Scientist: The target is a DUF5675 domain-containing protein, with this sequence: MKLTLKTRANKETYTIGHLFVDGEYFCDTLEDTNRGLNDSMTTAEILKGKVKGRTAIPRGTYEVRLTMSPRFKRVMPLLMNVKGFEGVRIHSGNTPEDTEGCILVGLNKIKGQLVESRSTFDRLYRTMAAEVQRGKKVFIEIV

The starting minibinder is: QDFDMNLVAKVKTPEEFFKLLQKNGFDVSKKDFDRIAKKELKDVKGFPSFSDLVKFFEPLWENVEKQKQ

Computed backbone of the complex, before any changes:
């Protein structure tokens, strides 16, 4: 399974994207500020460009695994090996303040916000879980 | 620390799951495993699904975390 997050709007405090599952549009995304980071940069270069808790992760390709989240007390998607970042998950949330370096999913029907985030996340999670149950890997390419 | 649920893709029985947890350093006793399995899998017919195993793992994880106190 390949998720593709296409960055669509870079704003001062948030970034809007479109998420595709195997080439088909699935939902909208909300991230922190896009500061021009990518995974061809070294970890040192990334940390130099990072503002703690307010920076979108580097553009690149990451494996996604389902692991226990102590924060949410449930199994949640985790992006693996994100340079300069730890604990980067895909989860539900409505506002830029909810991101903290993570990727929120939903419908961008309000400027700088997502609606239907919980139901959108649950639908995405079920799709990923089904793929994982088949023994398939999940990747996200962020462009 | 973080047990990877992707590893359970081929698990078909609770016994296979217990062995996989032990192999990957997840320190749950057989007694606690069986007690929680009895509760969480009681309504499962046939082989547990991936979703069933996730719902079972979450209280197992909490049980292990409490015992680290």
């Amino acid at each position: 399974m390949k998720l593709t997050l296409k960055t669509r709007a870079n704003k001062e405090t948030y970034t809007i994207g479109h998420l595709f599952v195997d080439g088909e549009y699935f939902c909208d995304t909300l991230e922190d500020t896009n500061r021009g980071l990518n995974d061809s940069m070294t970890t040192a270069e990334i940390l130099k460009g990072k503002v703690k808790g307010r920076t979108a992760i580097p553009r690149g390709t990451y494996e996604v695994r389902l692991t226990m989240s102590p924060r949410f007390k449930r199994v949640m998607p985790l992006l693996m090996n994100v340079k300069g970042f730890e604990g980067v998950r895909i989860h539900s949330g409505n506002t830029p303040e909810d991101t903290e370096g993570c990727i929120l999913v939903g419908l961008n029907k309000i400027k700088g916000q997502l609606v239907e985030s919980r139901s959108t996340f649950d639908r995405l999670y079920r799709t990923m879980a089904a793929e994982v149950q088949r023994g398939k890997k999940v990747f996200i390419e962020i462009v | 620390q973080d047990f990877d649920m992707n590893l359970v893709a081929k698990v078909k029985t609770p016994e296979e799951f217990f062995k996989l947890l032990q192999k990957n350093g997840f320190d749950v006793s057989k007694k606690d495993f069986d007690r929680i399995a009895k509760k969480e899998l009681k309504d499962v017919k046939g082989f547990p699904s991936f979703s069933d195993l996730v719902k079972f793992f979450e209280p197992l994880w909490e049980n292990v975390e409490k015992q680290k106190q």

All structures and outcomes here are computed predictions, untested by experiment.

Is binding enhanced by the binder mutations Glu15→Asp + Trp61→Tyr + Asn63→Phe?

Colleague: Yes, predicted binding is enhanced, and this becomes the baseline. In helix 3, Trp61 lies against target Met68 and Pro70, while the smaller tyrosine keeps only Met68. Positions 15 and 63 have no steady target contact. Elsewhere, binder Asp2 now meets target Thr67, and binder Glu62 meets target Lys73. No single mutation can be credited.

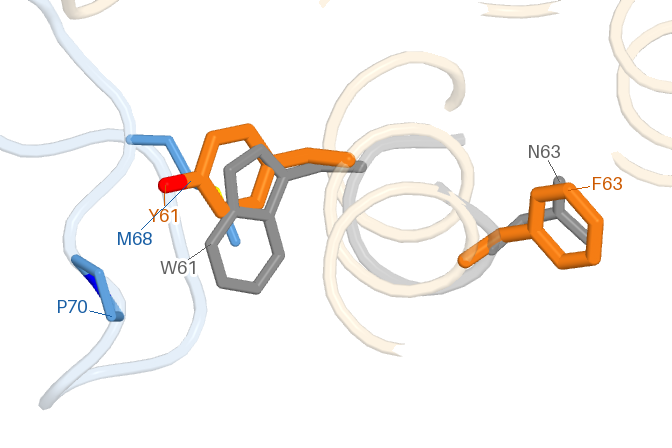
Trp61→Tyr + Asn63→Phe, with old side chains gray, new ones orange, and target Met68 and Pro70 blue. Each close-up shows one of several predicted models, with close polar atoms joined by dashes; the discussion ignores those that don't recur across predictions.

Scientist: Does Asp4→Tyr + Ala9→Leu + Val54→Tyr + Glu58→Thr gain or lose affinity?

Colleague: It loses a great deal of predicted affinity, and no reliable complex emerges. It removes the charge pairing Asp4 with target Arg65 and shortens Glu58, which hydrogen-bonds to the target's Val75 backbone. It also enlarges Val54, against target Val75, and Ala9, near target Val132. Any of these could contribute.

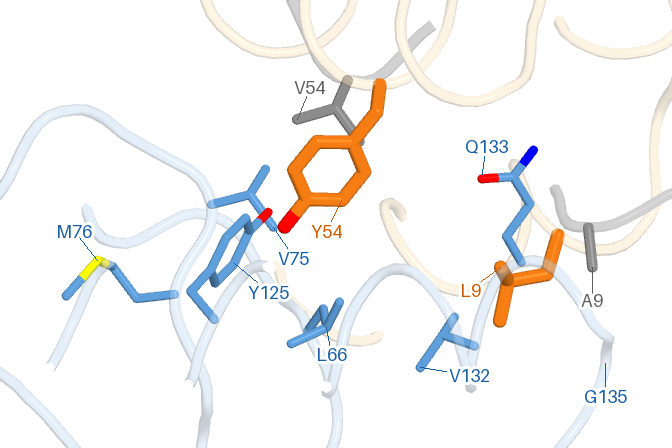
Ala9→Leu + Val54→Tyr overlaid on the earlier pose, with target residues including Val75, Val132 and Gln133.

Scientist: Suppose I claim that Glu58→Phe alone makes a better binder. Do you agree?

Colleague: I disagree; it is predicted to bind far worse and cannot be placed with confidence. From helix 3, glutamate rests against target Met68, Arg74 and Val75. A bulky ring cannot reproduce its hydrogen bond to the Val75 backbone, which probably matters.

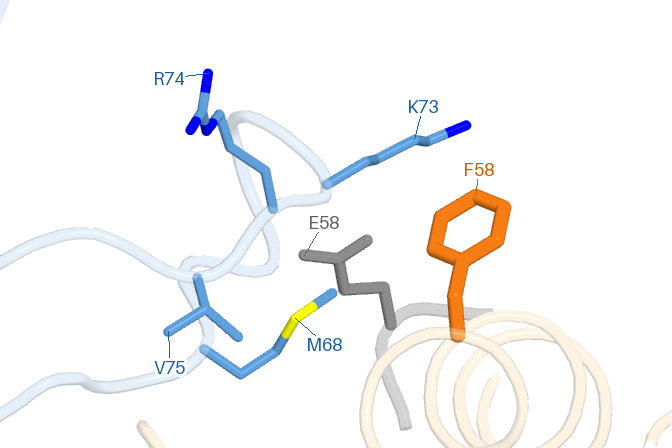
Glu58→Phe with target Met68, Lys73, Arg74 and Val75.

Scientist: Does Asp2→Gly enhance binding?

Colleague: Yes, predicted binding is greatly enhanced, making this the baseline. In the binder's N-terminal loop, aspartate leans on target Thr67. After the mutation, Gly2 and Phe3 both form backbone hydrogen bonds with target Met68. Binder Gln1 and Asp4 also gain contact with target Leu78 and Thr67, respectively, although Met5 loses its packing against target Leu66. Glycine's flexibility may help the backbones align.

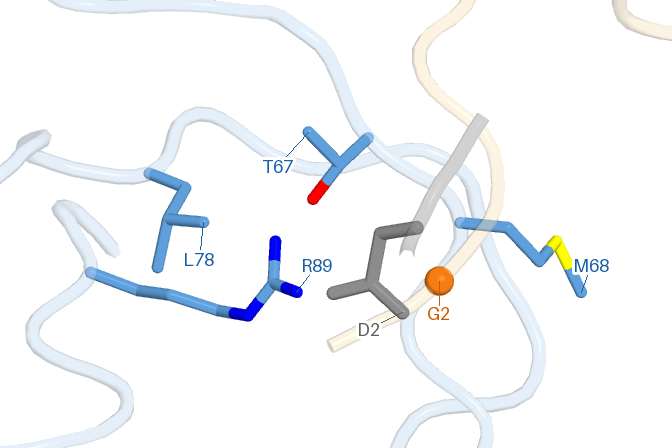
Asp2→Gly with target Thr67, Met68, Leu78 and Arg89.

Scientist: Is affinity gained or lost with Val8→Ala?

Colleague: It is gained in the prediction, so the baseline takes up Ala8. Neither side chain at this loop position steadily touches the target, so the contacts leave the gain unexplained.

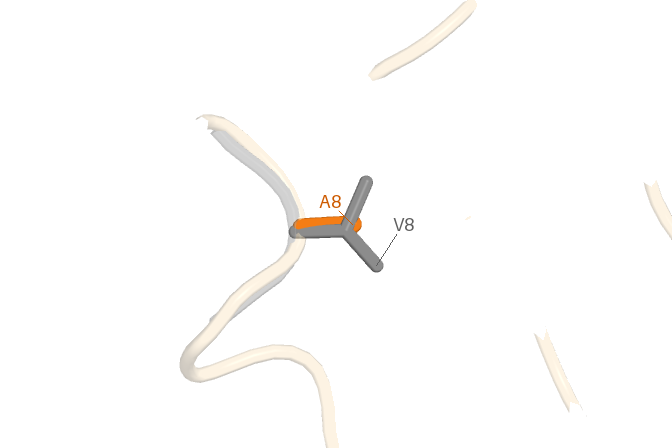
Val8→Ala, with no target residue close enough to draw.

Scientist: Would you agree that Gln1→Met + Asp4→Leu + Val54→Leu binds better?

Colleague: No, it is expected to bind far worse, with no dependable bound arrangement. Gln1 touches target Leu78 and hydrogen-bonds to target Arg89, while Asp4 forms a salt bridge with target Arg65. Hydrophobic replacements suit neither arginine, and Leu54 might crowd target Val75. Their separate effects are unknown.

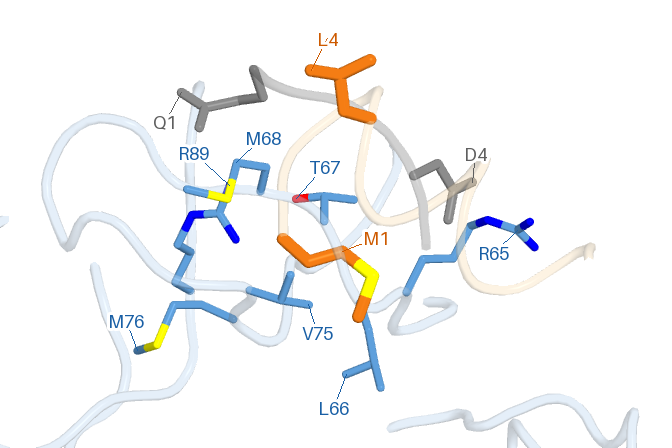
Gln1→Met + Asp4→Leu overlaid on the earlier pose, with target residues including Arg65, Thr67 and Arg89.

Scientist: Is binding enhanced by Gly2→Asp?

Colleague: No, predicted binding is sharply diminished. Aspartate only grazes target Met68, and the backbone bonds from binder positions 2 and 3 disappear. Binder Asp4 and Phe57 also lose packing, though Met5 regains it against target Leu66. This reversal supports the importance of backbone pairing.

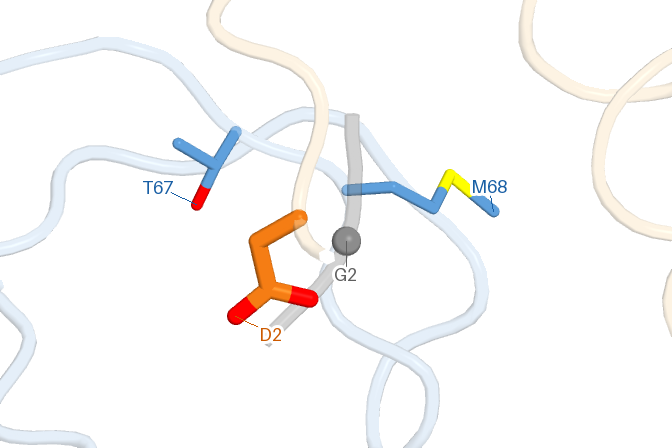
Gly2→Asp with target Thr67 and Met68.

Scientist: Does Gly2→Glu + Ser51→Ala + Tyr61→Trp gain or lose affinity?

Colleague: Neither; predicted affinity is conserved, and the baseline stays. Glu2 gives up glycine's backbone bond but touches target Pro70 and forms a salt bridge with target Arg89, while Phe3 keeps its bond. Reaching farther than aspartate may let it compensate. Position 51 still skims target Gln133, either ring at 61 covers target Met68 and Pro70, and Glu62 loses its packing against target Lys73.

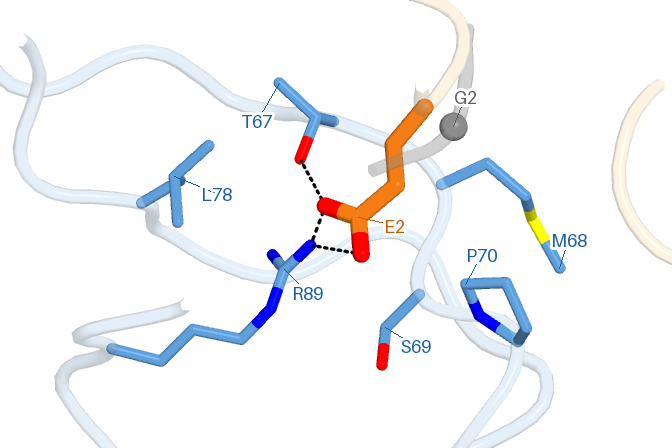
Gly2→Glu with target residues including Met68, Pro70 and Arg89.

Scientist: Say I call Phe3→Val + Asn6→Tyr + Glu58→Lys + Tyr61→Phe a better binder. Do you agree?

Colleague: I disagree; modelled binding is far worse, and its placement is uncertain. Asn6 and Glu58 hydrogen-bond to the target backbone at Leu66 and Val75, respectively. A large ring and a reversed charge could disrupt those bonds, though the mutations at 3 and 61, both beside target Met68, may contribute.

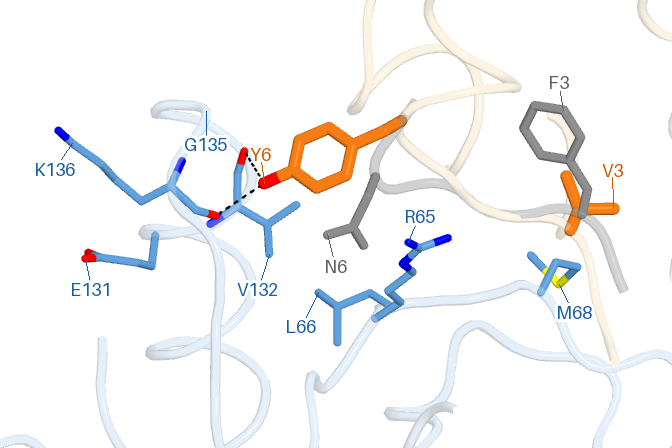
Asn6→Tyr + Phe3→Val overlaid on the earlier pose, with target residues including Arg65, Leu66, Met68 and Val132.

Scientist: Does Ala9→Leu alone enhance binding?

Colleague: No, computed binding is greatly diminished. Either loop residue touches target Val132, but with leucine, binder Asn6, Phe50 and Glu58 lose packing against target Val132, Ala129 and Met68, respectively. The extra bulk may shift the binder out of its seat.

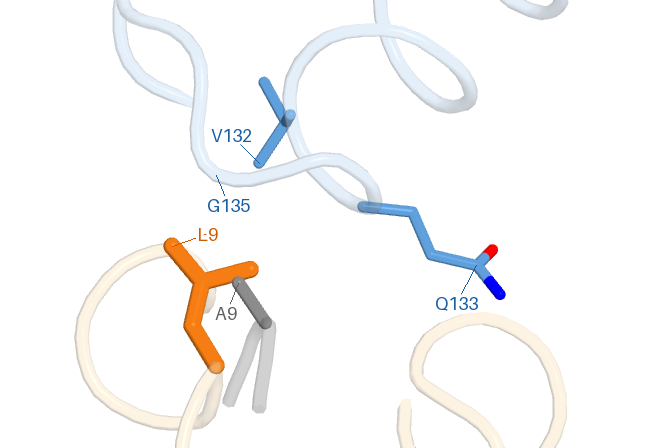
Ala9→Leu with target Val132, Gln133 and Gly135.

Scientist: Is affinity gained or lost with Gly25→Asn + Ser51→Ala + Phe57→Leu + Pro59→Ile?

Colleague: The variant gains predicted affinity and becomes the baseline. Phe57 presses against target Met68, whereas leucine only brushes Met68 and Val75. Position 51 loses its faint touch on target Gln133, Ala9 loses packing against target Val132, and positions 25 and 59 make no steady contact. These thinner contacts don't explain the gain. Replacing proline might steady helix 3, but no variant isolates that.

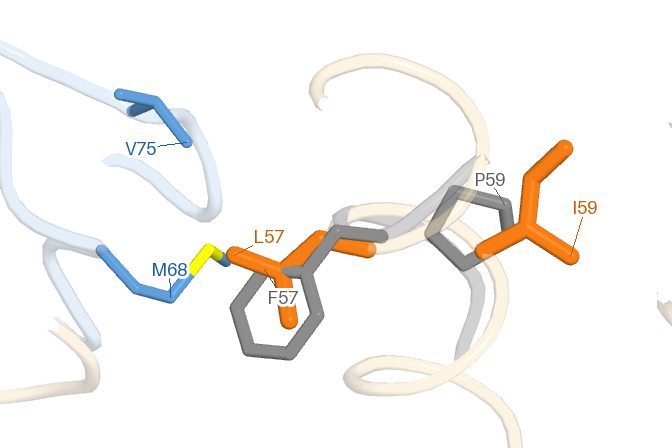
Phe57→Leu + Pro59→Ile with target Met68 and Val75.

Scientist: Agree or disagree: Leu53→Met makes a better binder?

Colleague: Disagree; predicted binding is about equal, so leucine stays. Neither hydrophobic side chain at this helix 3 position steadily engages the target.

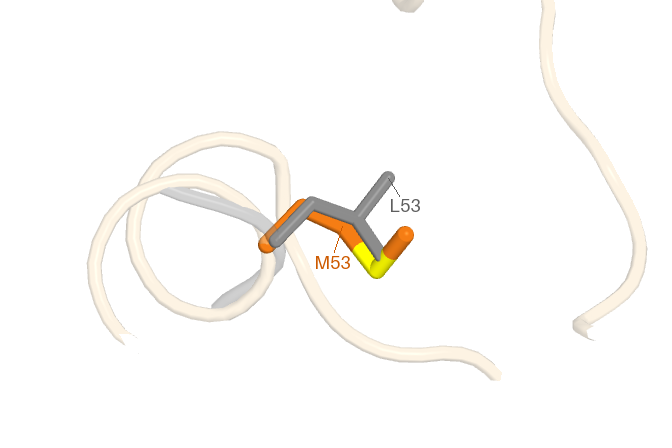
Leu53→Met, with no target residue near enough to show.

Scientist: Is binding enhanced by Glu40→Tyr?

Colleague: No, it is essentially unaltered in the prediction, and the baseline stands. This helix 2 position has no lasting target contact with either residue, which probably explains its tolerance.

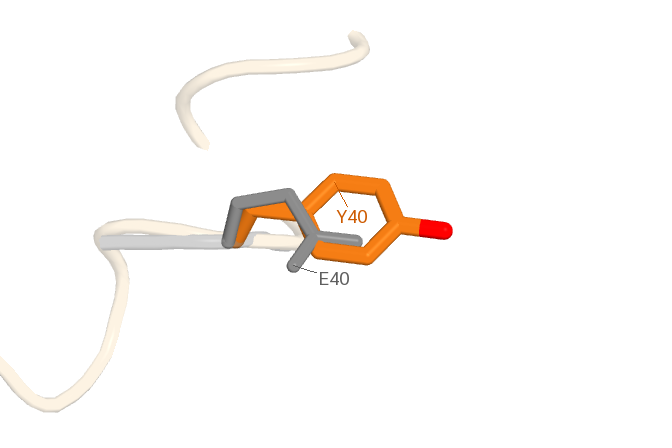
Glu40→Tyr, with no target residue within drawing range.

Scientist: Does Glu62→Ala gain or lose affinity?

Colleague: Neither; computed affinity is conserved, and Glu62 stays. This helix 3 glutamate only grazes target Lys73, and alanine makes no steady contact. Despite the opposite charges, that encounter seems to contribute little.

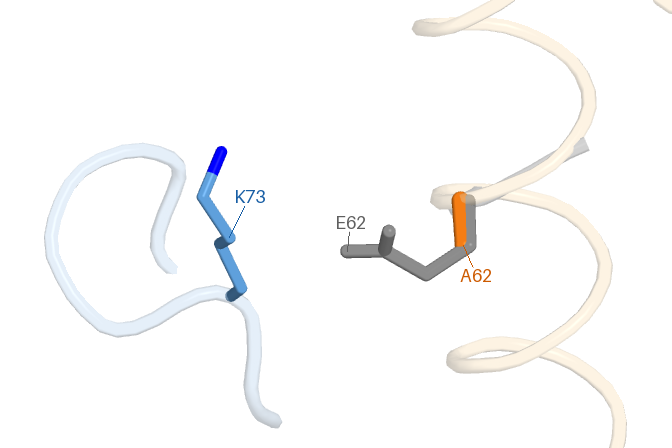
Glu62→Ala with target Lys73.

Scientist: Suppose I claim that Glu58→Val binds better. Do you agree?

Colleague: I disagree; it is predicted to bind worse. Valine keeps contact with target Met68 but loses Arg74 and the hydrogen bond to the Val75 backbone. As with phenylalanine, hydrophobic surface seems a poor substitute for glutamate's reach and polar tip.

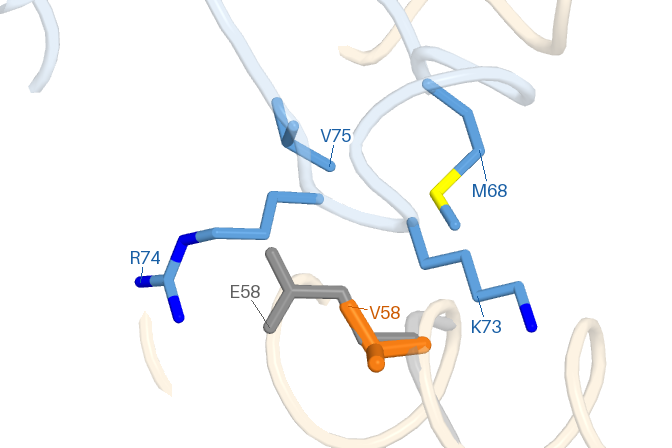
Glu58→Val with target Met68, Lys73, Arg74 and Val75.

Scientist: Does Asp4→Trp + Leu57→Met + Tyr61→Trp enhance binding?

Colleague: No, predicted binding is severely diminished, with no convincing bound structure. Asp4 lies against target Arg65 and Thr67, and tryptophan cannot keep its salt bridge. That is a plausible cause, since Leu57 makes only glancing contact and Trp61 can cover target Met68 and Pro70 as tyrosine does, but the effects are not separated.

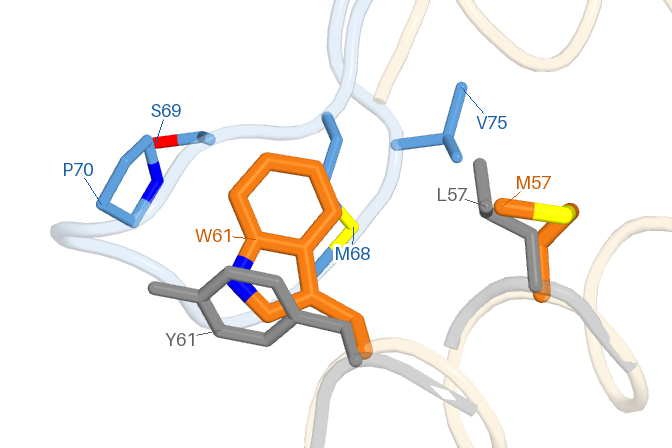
Tyr61→Trp + Leu57→Met overlaid on the earlier pose, with target Met68, Ser69, Pro70 and Val75.

Scientist: Which design is best overall?

Colleague: The one carrying Asp2→Gly + Val8→Ala + Glu15→Asp + Gly25→Asn + Ser51→Ala + Phe57→Leu + Pro59→Ile + Trp61→Tyr + Asn63→Phe. It is predicted to bind far better than the start, with a confidently modelled interface.

Its sequence is: QGFDMNLAAKVKTPDEFFKLLQKNNFDVSKKDFDRIAKKELKDVKGFPSFADLVKFLEILYEFVEKQKQ

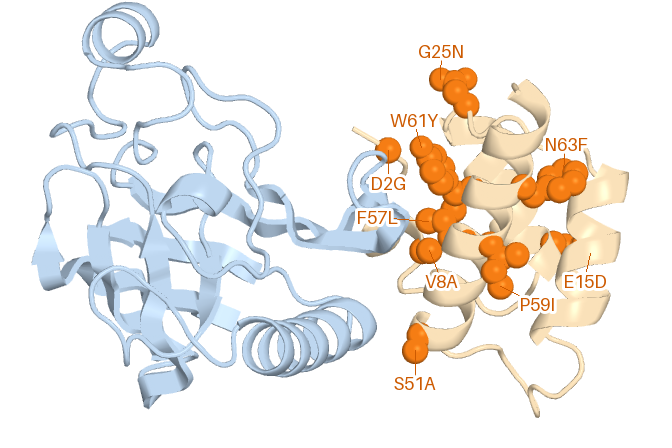
The whole final complex, with the target pale blue, the binder pale orange and the mutated side chains as orange spheres.

Scientist: What does this target want from a binder?

Colleague: The predictions favor an N-terminal loop that pairs backbone to backbone with the target, Gly2 and Phe3 with target Met68, and Met5 with target Leu66. Glycine suits position 2, and glutamate appears tolerable. Polar side chains flank this pairing: Gln1 meets target Arg89, Asp4 target Arg65, and Asn6 the target's Leu66 backbone.

In helix 3, they favor Glu58 bonding to the target's Val75 backbone, Val54 against that same residue, and an aromatic ring at 61 over target Met68 and Pro70. Binder Phe50, never varied, sits against target Leu66, Ala129, Val132 and Gln133.

The predictions argue against aspartate at binder position 2, leucine's bulk at 9, and hydrophobic replacements for Glu58. They also disfavor replacing Asp4 with a large uncharged residue, although that evidence comes only from combined mutations.